# Shaping a minibinder for ribosomal protein uS10

The target is small ribosomal subunit protein uS10 from Acinetobacter baumannii: MSNQRIRIRLKSFDHRLIDQSAQEIVETAKRTGAQVCGPIPMPTRIERFNVLTSPHVNKDARDQYEIRTYKRLIDIVQPTDKTVDALMKLDLAAGVDVQIALG

The starting design is a 72-residue minibinder: GRLSAAFRAGFSPFETDMLFAIVEELEGEGFDFDREEDFQDLVDVFRAMDPALSRATAERFVREHLVEFRAR

Folding the sequences together gives this model.
């Protein structure tokens, strides 16, 4: 039995980890007989915030940091029971957030 | 009946569903496709899904896709 689609959202601060994890998911799905749409790089907002270096804010002490979050979207089409089992067993890198939706 | 803009662009029904879900997610994150920068980000998504699309062709498909998204 298979669902029509599994949708996987990946999120990470490290583009190399997210691309590696995306490739592992794609290869696993293809190996179990499913078809794959993606991985699609999703546009994201860059988050910026200031880090104070003293109790008083001044122009010379102000630091600004940027955090880039990378996102990928993968749809697995016509997954089999083997596909679901294999995906649940994947050991993805720490630092990659994975959200899986069926249907 | 009319075919979806994404289908007319050669995207499969599964890719078309993915493209609608992407718009929904980006709007939920605060993207506003009336802004040129956000519109071009969505154009880049279409071109990532089909690298053969020129930017001009992808822009046309994105505009049609957004009309269909807003109509649903």
């Amino acid at each position: 039995m298979s669902n029509q689609r599994i949708r996987i959202r990946l999120k990470s601060f490290d583009h190399r980890l997210i691309d590696q994890s995306a490739q592992e998911i794609v290869e696993t799905a293809k190996r179990t007989g499913a078809q794959v749409c993606g991985p699609i790089p999703m546009p994201t907002r860059i988050e910026r915030f200031n880090v104070l270096t003293s109790p008083h804010v001044n122009k010379d002490a102000r630091d600004q940091y940027e955090i880039r979050t990378y996102k990928r979207l993968i749809d697995i089409v016509q997954p089999t029971d083997k596909t679901v089992d294999a995906l649940m067993k994947l050991d993805l890198a720490a630092g990659v957030d994975v959200q899986i939706a069926l249907g | 009946g009319r075919l979806s803009a994404a289908f007319r662009a050669g995207f499969s029904p599964f890719e078309t569903d993915m493209l609608f879900a992407i718009v929904e997610e980006l709007e939920g994150e605060g993207f506003d496709f009336d802004r040129e920068e956000d519109f071009q980000d969505l154009v880049d998504v279409f071109r990532a899904m089909d690298p053969a699309l020129s930017r001009a062709t992808a822009e046309r498909f994105v505009r049609e896709h957004l009309v269909e998204f807003r109509a649903r």

The target site combines a nonpolar strand surface (C37, L73, I74, V77), a loop (I40, P41, M42, P43) and charged side chains (R7, R9, R45, K71, D75). The binder meets it mainly with helices 2 and 3.

Every structure and effect on binding here comes from a computer prediction, not a measurement. Each mutant is built from and compared with the reference, the best binder so far.

## Helices 2 and 3

Problem: What do M18F and A48N do to the starting design?

Solution: Predicted affinity decreases sharply. On helix 2, F18 keeps methionine's partners and adds target G38, while on helix 3, N48 still touches target P41. Binder E25 loses its salt bridge to target K71, but the contacts hardly explain so large a drop.

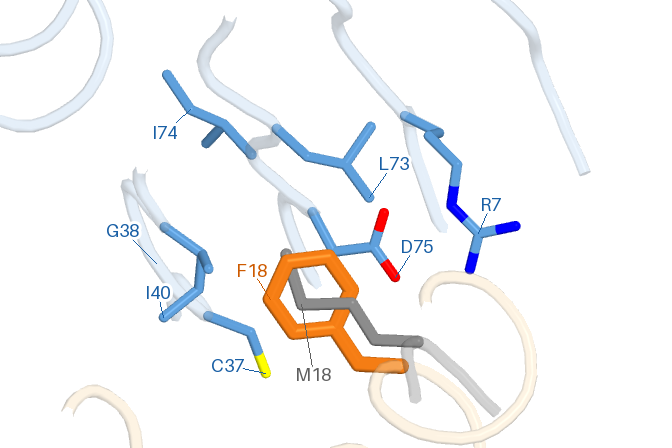
M18F near target C37, I40 and L73, with the old side chain gray, the new one orange and target residues blue. In every panel, a dashed line is a polar contact in that particular model; the discussion ignores those that don't recur across predictions.

Problem: What about M18F with F14D and H65F?

Solution: This set is predicted to boost binding and becomes the reference. F18 covers target C37, I40, L73, I74 and D75, as methionine does, and a rigid ring may suit this mostly nonpolar patch. D14 keeps the contact with target V77, and position 65 on helix 4 has no lasting partner. Since both mutants contain F18, the accompanying changes evidently matter.

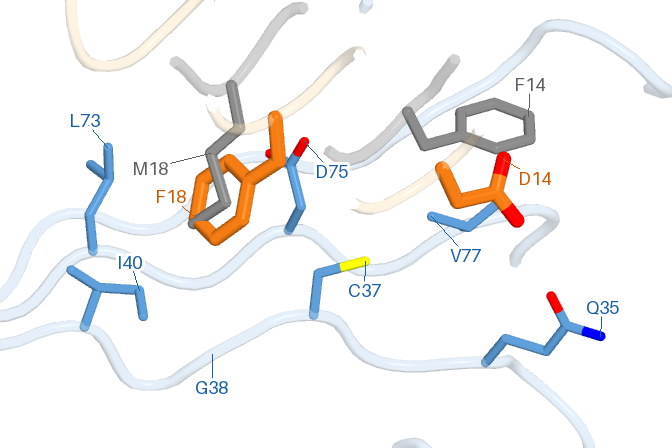
M18F and F14D near target C37, I40, L73 and V77.

Problem: How do E15Q and A48H fare?

Solution: The pair is expected to help and is carried forward. Position 15 still only grazes target C37, and H48 meets target P41 as alanine does. Histidine may offer the proline ring more surface, or shedding a charge at 15 may matter, but the unchanged contacts cannot say.

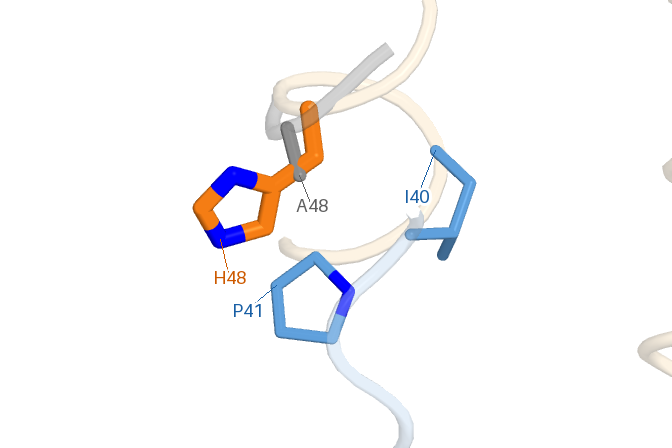
A48H beside target I40 and P41.

## The central patch and its charged rim

Problem: What follows from E25Q, L26M and H48M?

Solution: Predicted affinity decreases. On helix 2, E25 forms salt bridges with target R9 and K71, which neutral Q25 trades for a hydrogen bond to R9. M26 loses leucine's contact with target M42, while M48 stays on target P41. Lost charge pairing is a plausible cause.

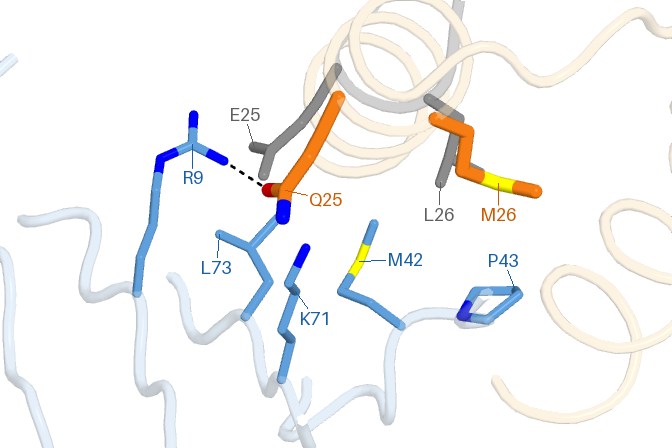
E25Q and L26M near target R9, M42, P43 and K71.

Problem: Where do F18L, D41V and V45W lead?

Solution: They are strongly disfavored by the calculation. The smaller L18 holds target I40 and L73 but lets go of C37, I74 and D75. On helix 3, V41 stays against target P43, and W45 adds a hydrogen bond to the backbone of target P41. Binder H48 loses that proline, perhaps displaced by the bulky tryptophan.

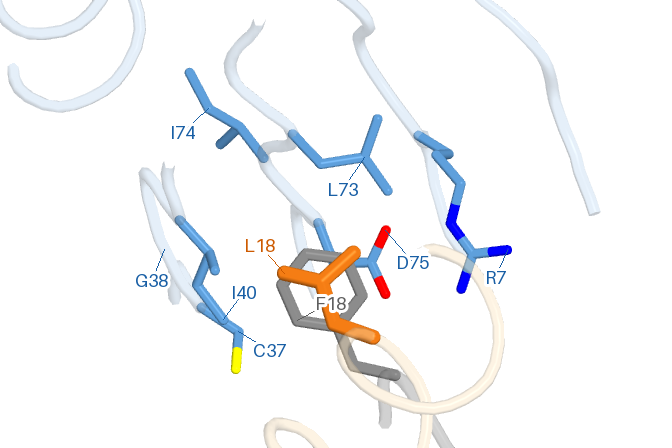
F18L near target C37, I40, L73 and D75.

Problem: What is the effect of D17E, F18Q and L26V?

Solution: They are predicted to diminish binding greatly. Q18 hydrogen-bonds to the backbone of target C37 but gives up I40 and I74. The shorter V26 loses target M42, and E17 reaches target R5. A new polar bond seems a poor exchange for nonpolar coverage.

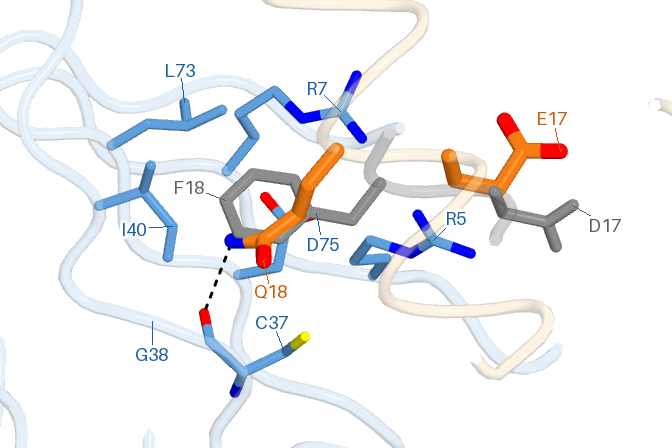
F18Q and D17E near target R5, R7, C37 and I40.

Problem: How does a mutant with D14M, E25D and A52R compare?

Solution: It is expected to hurt binding. D25 keeps the charge and the salt bridge to target R9, yet loses target K71 and M42, which suggests that glutamate's extra length matters. M14 gains target Q35 and C37 without rescuing the mutant, and loop residue R52 makes no lasting contact.

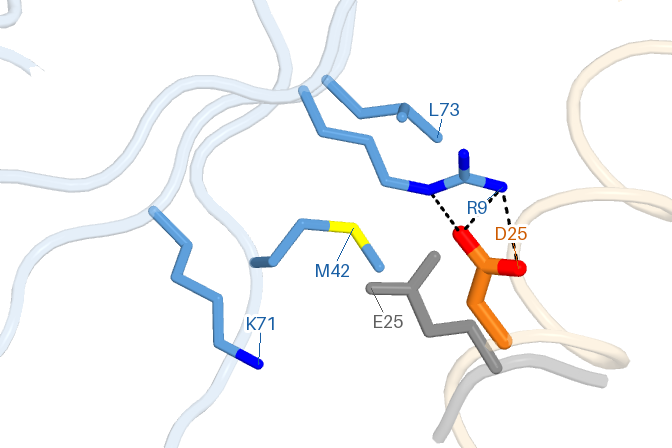
E25D near target R9, M42 and K71.

Problem: What happens with E25F and D41V?

Solution: Predicted affinity decreases steeply. F25 lies against target R7 and L73, abandoning glutamate's salt bridges to R9 and K71, for which a ring is probably no substitute. V41 still touches target P43, though binder V45 no longer does.

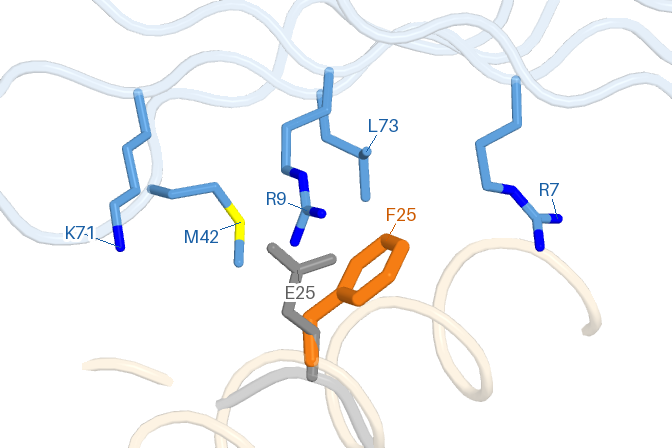
E25F among target R7, R9, K71 and L73.

Problem: What do F18Y, D41F and V45L bring?

Solution: The calculation strongly disfavors them. Y18 gains hydrogen bonds to the backbone of target I40 and L73 but loses I74. F41 keeps target P43 while L45 leaves it, and binder L26, H48 and M49 all shed contacts with the target loop. Fitting the larger side chains may disturb that whole stretch.

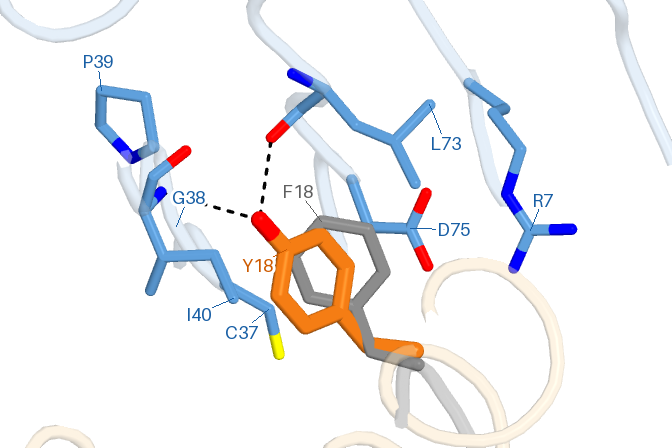
F18Y near target C37, G38, I40 and L73.

Problem: How do D17Y, F18L and D41V play out?

Solution: They are expected to hurt considerably. Y17 rests on target R5 and R7, and V41 remains on target P43. However, L18 misses target I40 and I74, and binder E25 loses its bridge to target K71. Leucine again appears to cover the patch less fully than phenylalanine.

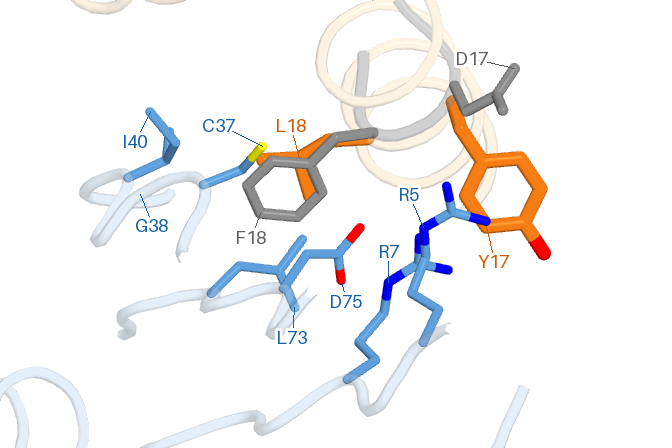
F18L and D17Y near target R5, R7, I40 and L73.

Problem: What comes of F18Y, L26D and D41I?

Solution: Predicted affinity decreases drastically. The binder cannot be placed reliably, so its new contacts are unknown. In the reference, L26 sits against target M42 and P43, where burying a charged aspartate would probably be costly.

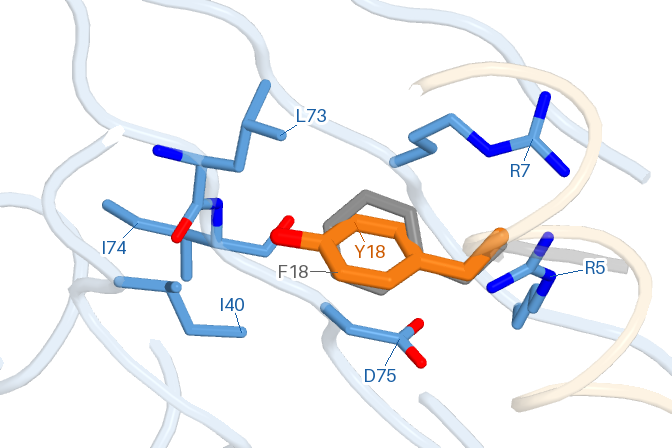
F18Y near target I40, L73 and D75, with the old binder superimposed on the new pose.

Problem: And E25Q, D41I and M49F?

Solution: This mutant is heavily disfavored by the calculation, and its position on the target is too uncertain to interpret. The changes remove the charge that pairs with target R9 and K71 and alter the side chains facing target P43 and I40. Any of them could contribute.

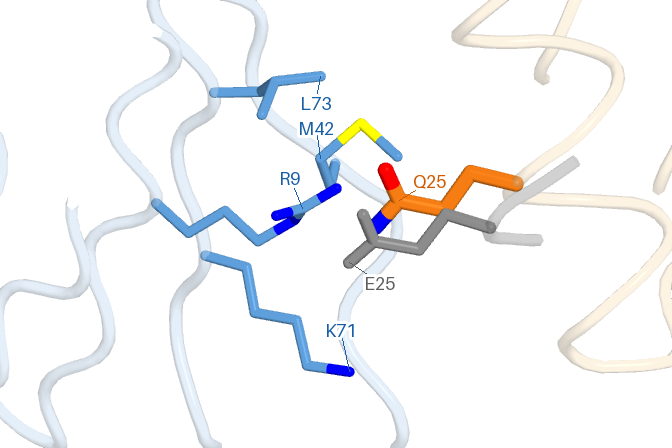
E25Q with target R9, M42 and K71.

Problem: What results from Q15E, F18M and H48D?

Solution: Together they are predicted to diminish binding markedly. E15 drifts clear of target C37, M18 loses target I74, and D48 stays beside target P41. Two of the changes restore starting residues, while the third puts a charge against a nonpolar ring, which may add to the cost.

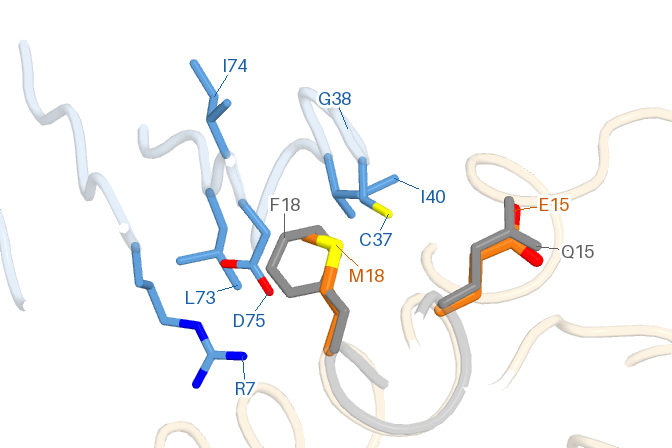
F18M and Q15E near target C37, I40 and I74.

Problem: How does the binder respond to D14Y, F18M and V45D?

Solution: The changes are expected to hurt badly, and no dependable arrangement of the complex emerges. In the reference, V45 touches target I40 and P43, so aspartate there is a likely chemical mismatch. Its effect cannot be separated from those at 14 and 18.

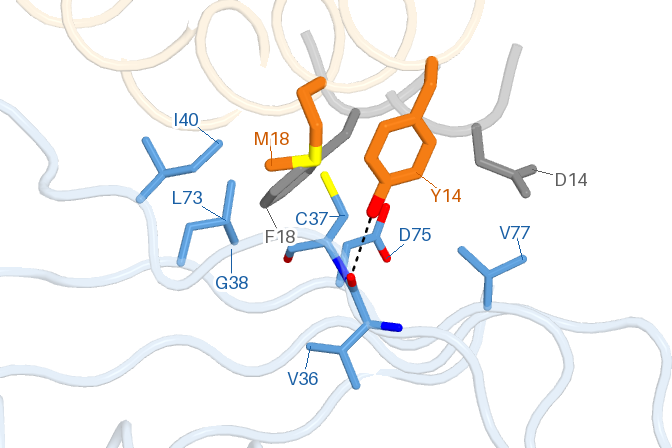
F18M and D14Y with target C37, I40, L73 and V77.

Problem: What about F18M with L26A?

Solution: Predicted affinity probably decreases, though this result is less certain. M18 keeps all of phenylalanine's partners, whereas A26 retains target P43 but falls short of M42. The contacts point more toward the trimmed leucine, without isolating it.

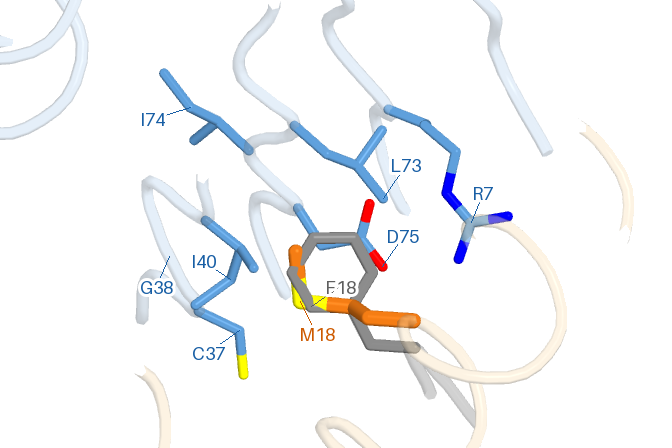
F18M near target C37, I40, L73 and I74.

## The periphery of the interface

Problem: What do A5E, G28A and E68R do?

Solution: They are predicted to diminish binding. These positions, on helices 1, 2 and 4, have no persistent target contact before or after. Binder D14 and D17 even gain contacts with target R5, so the interface offers no clear explanation.

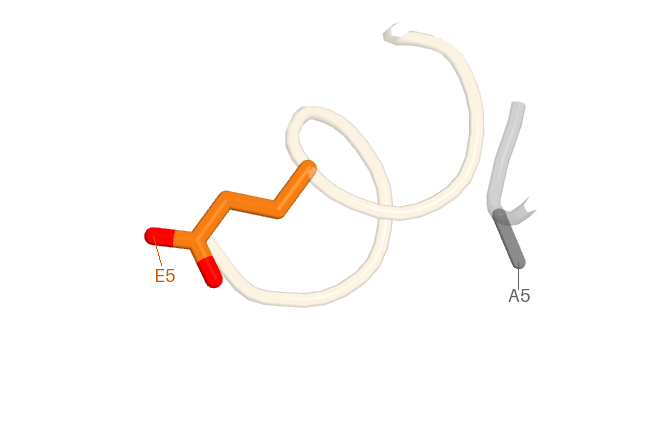
A5E, with the old binder superimposed on the new pose and no target residue near enough to draw.

Problem: What do E37R, L42T and D50N do?

Solution: Predicted affinity increases slightly, and this mutant becomes the reference. Binder positions 37 and 42 on helix 3 and loop position 50 lack lasting target partners in either form, and binder V45 loses target I40. The small gain may be indirect, since the contacts do not account for it.

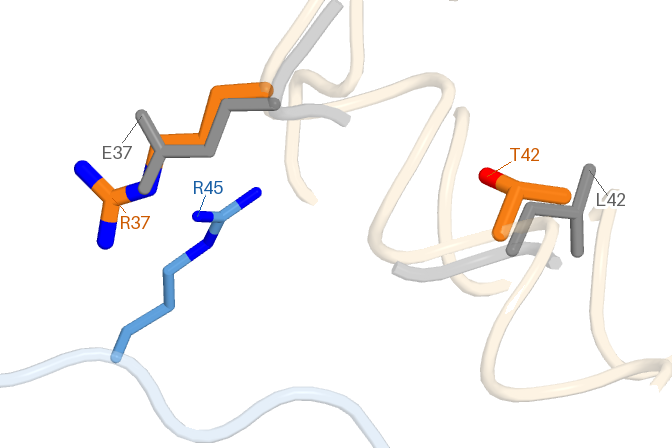
E37R and L42T with target R45.

Problem: How do E29W and H48W fare?

Solution: They are strongly disfavored by the calculation. On helix 2, W29 exchanges a salt bridge with target K71 for packing against target M42, P43 and K71. W48 stays on target P41, while binder F31 loses target R45 and binder V45 loses target P43. The large rings may unsettle their neighbours.

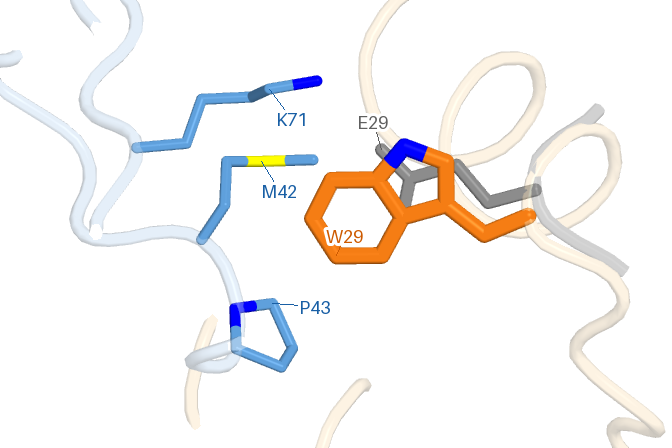
E29W beside target M42, P43 and K71.

Problem: What is the outcome of D14F, E29S and R37E?

Solution: They are expected to hurt slightly. F14 touches target V77 just as aspartate does, and binder position 37 remains without a partner. S29 loses the salt bridge to target K71, and the small penalty suggests that this bridge is a modest contributor.

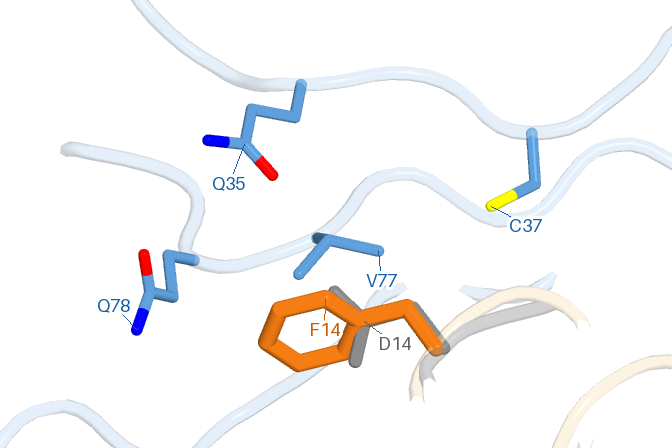
D14F near target Q35, C37 and V77.

## The whole interface

The best design is the reference reached with E37R, L42T and D50N, which also carries F14D, M18F, H65F, E15Q and A48H. Its predicted affinity is far above that of the start, and its interface is modelled with confidence.

Its sequence is: GRLSAAFRAGFSPDQTDFLFAIVEELEGEGFDFDRERDFQDTVDVFRHMNPALSRATAERFVREFLVEFRAR

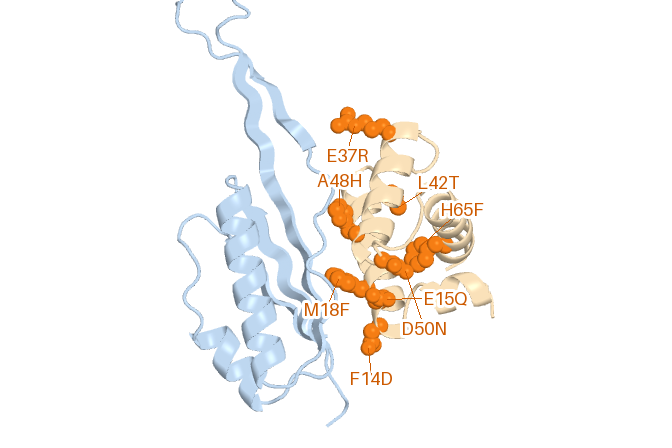
The final complex, with the target pale blue, the binder pale orange and side chains that differ from the start as orange spheres.

The predictions favor a nonpolar centre with acidic residues along one edge, although changes always come in groups, so each preference is an inference. At the centre, they favor phenylalanine at binder position 18, spanning target C37, I40, L73, I74 and D75. Mutants replacing it with leucine, glutamine or tyrosine fare far worse, even with new hydrogen bonds, while the case against methionine is less clear. At the edge, binder E25 has both the charge and the reach for target R9 and K71, with binder E29 in a supporting role.

Along the target loop from I40 to P43, the favored binder presents nonpolar I22, L26, F31, V45 and M49, with H48 against target P41 and D41 against target P43. Every mutant that makes binder position 41 hydrophobic is strongly disfavored, though the contacts do not show why. The predictions also argue against shortening or neutralizing binder E25, shrinking L26, placing aspartate at 26, 45 or 48, and crowding the target loop with tryptophan.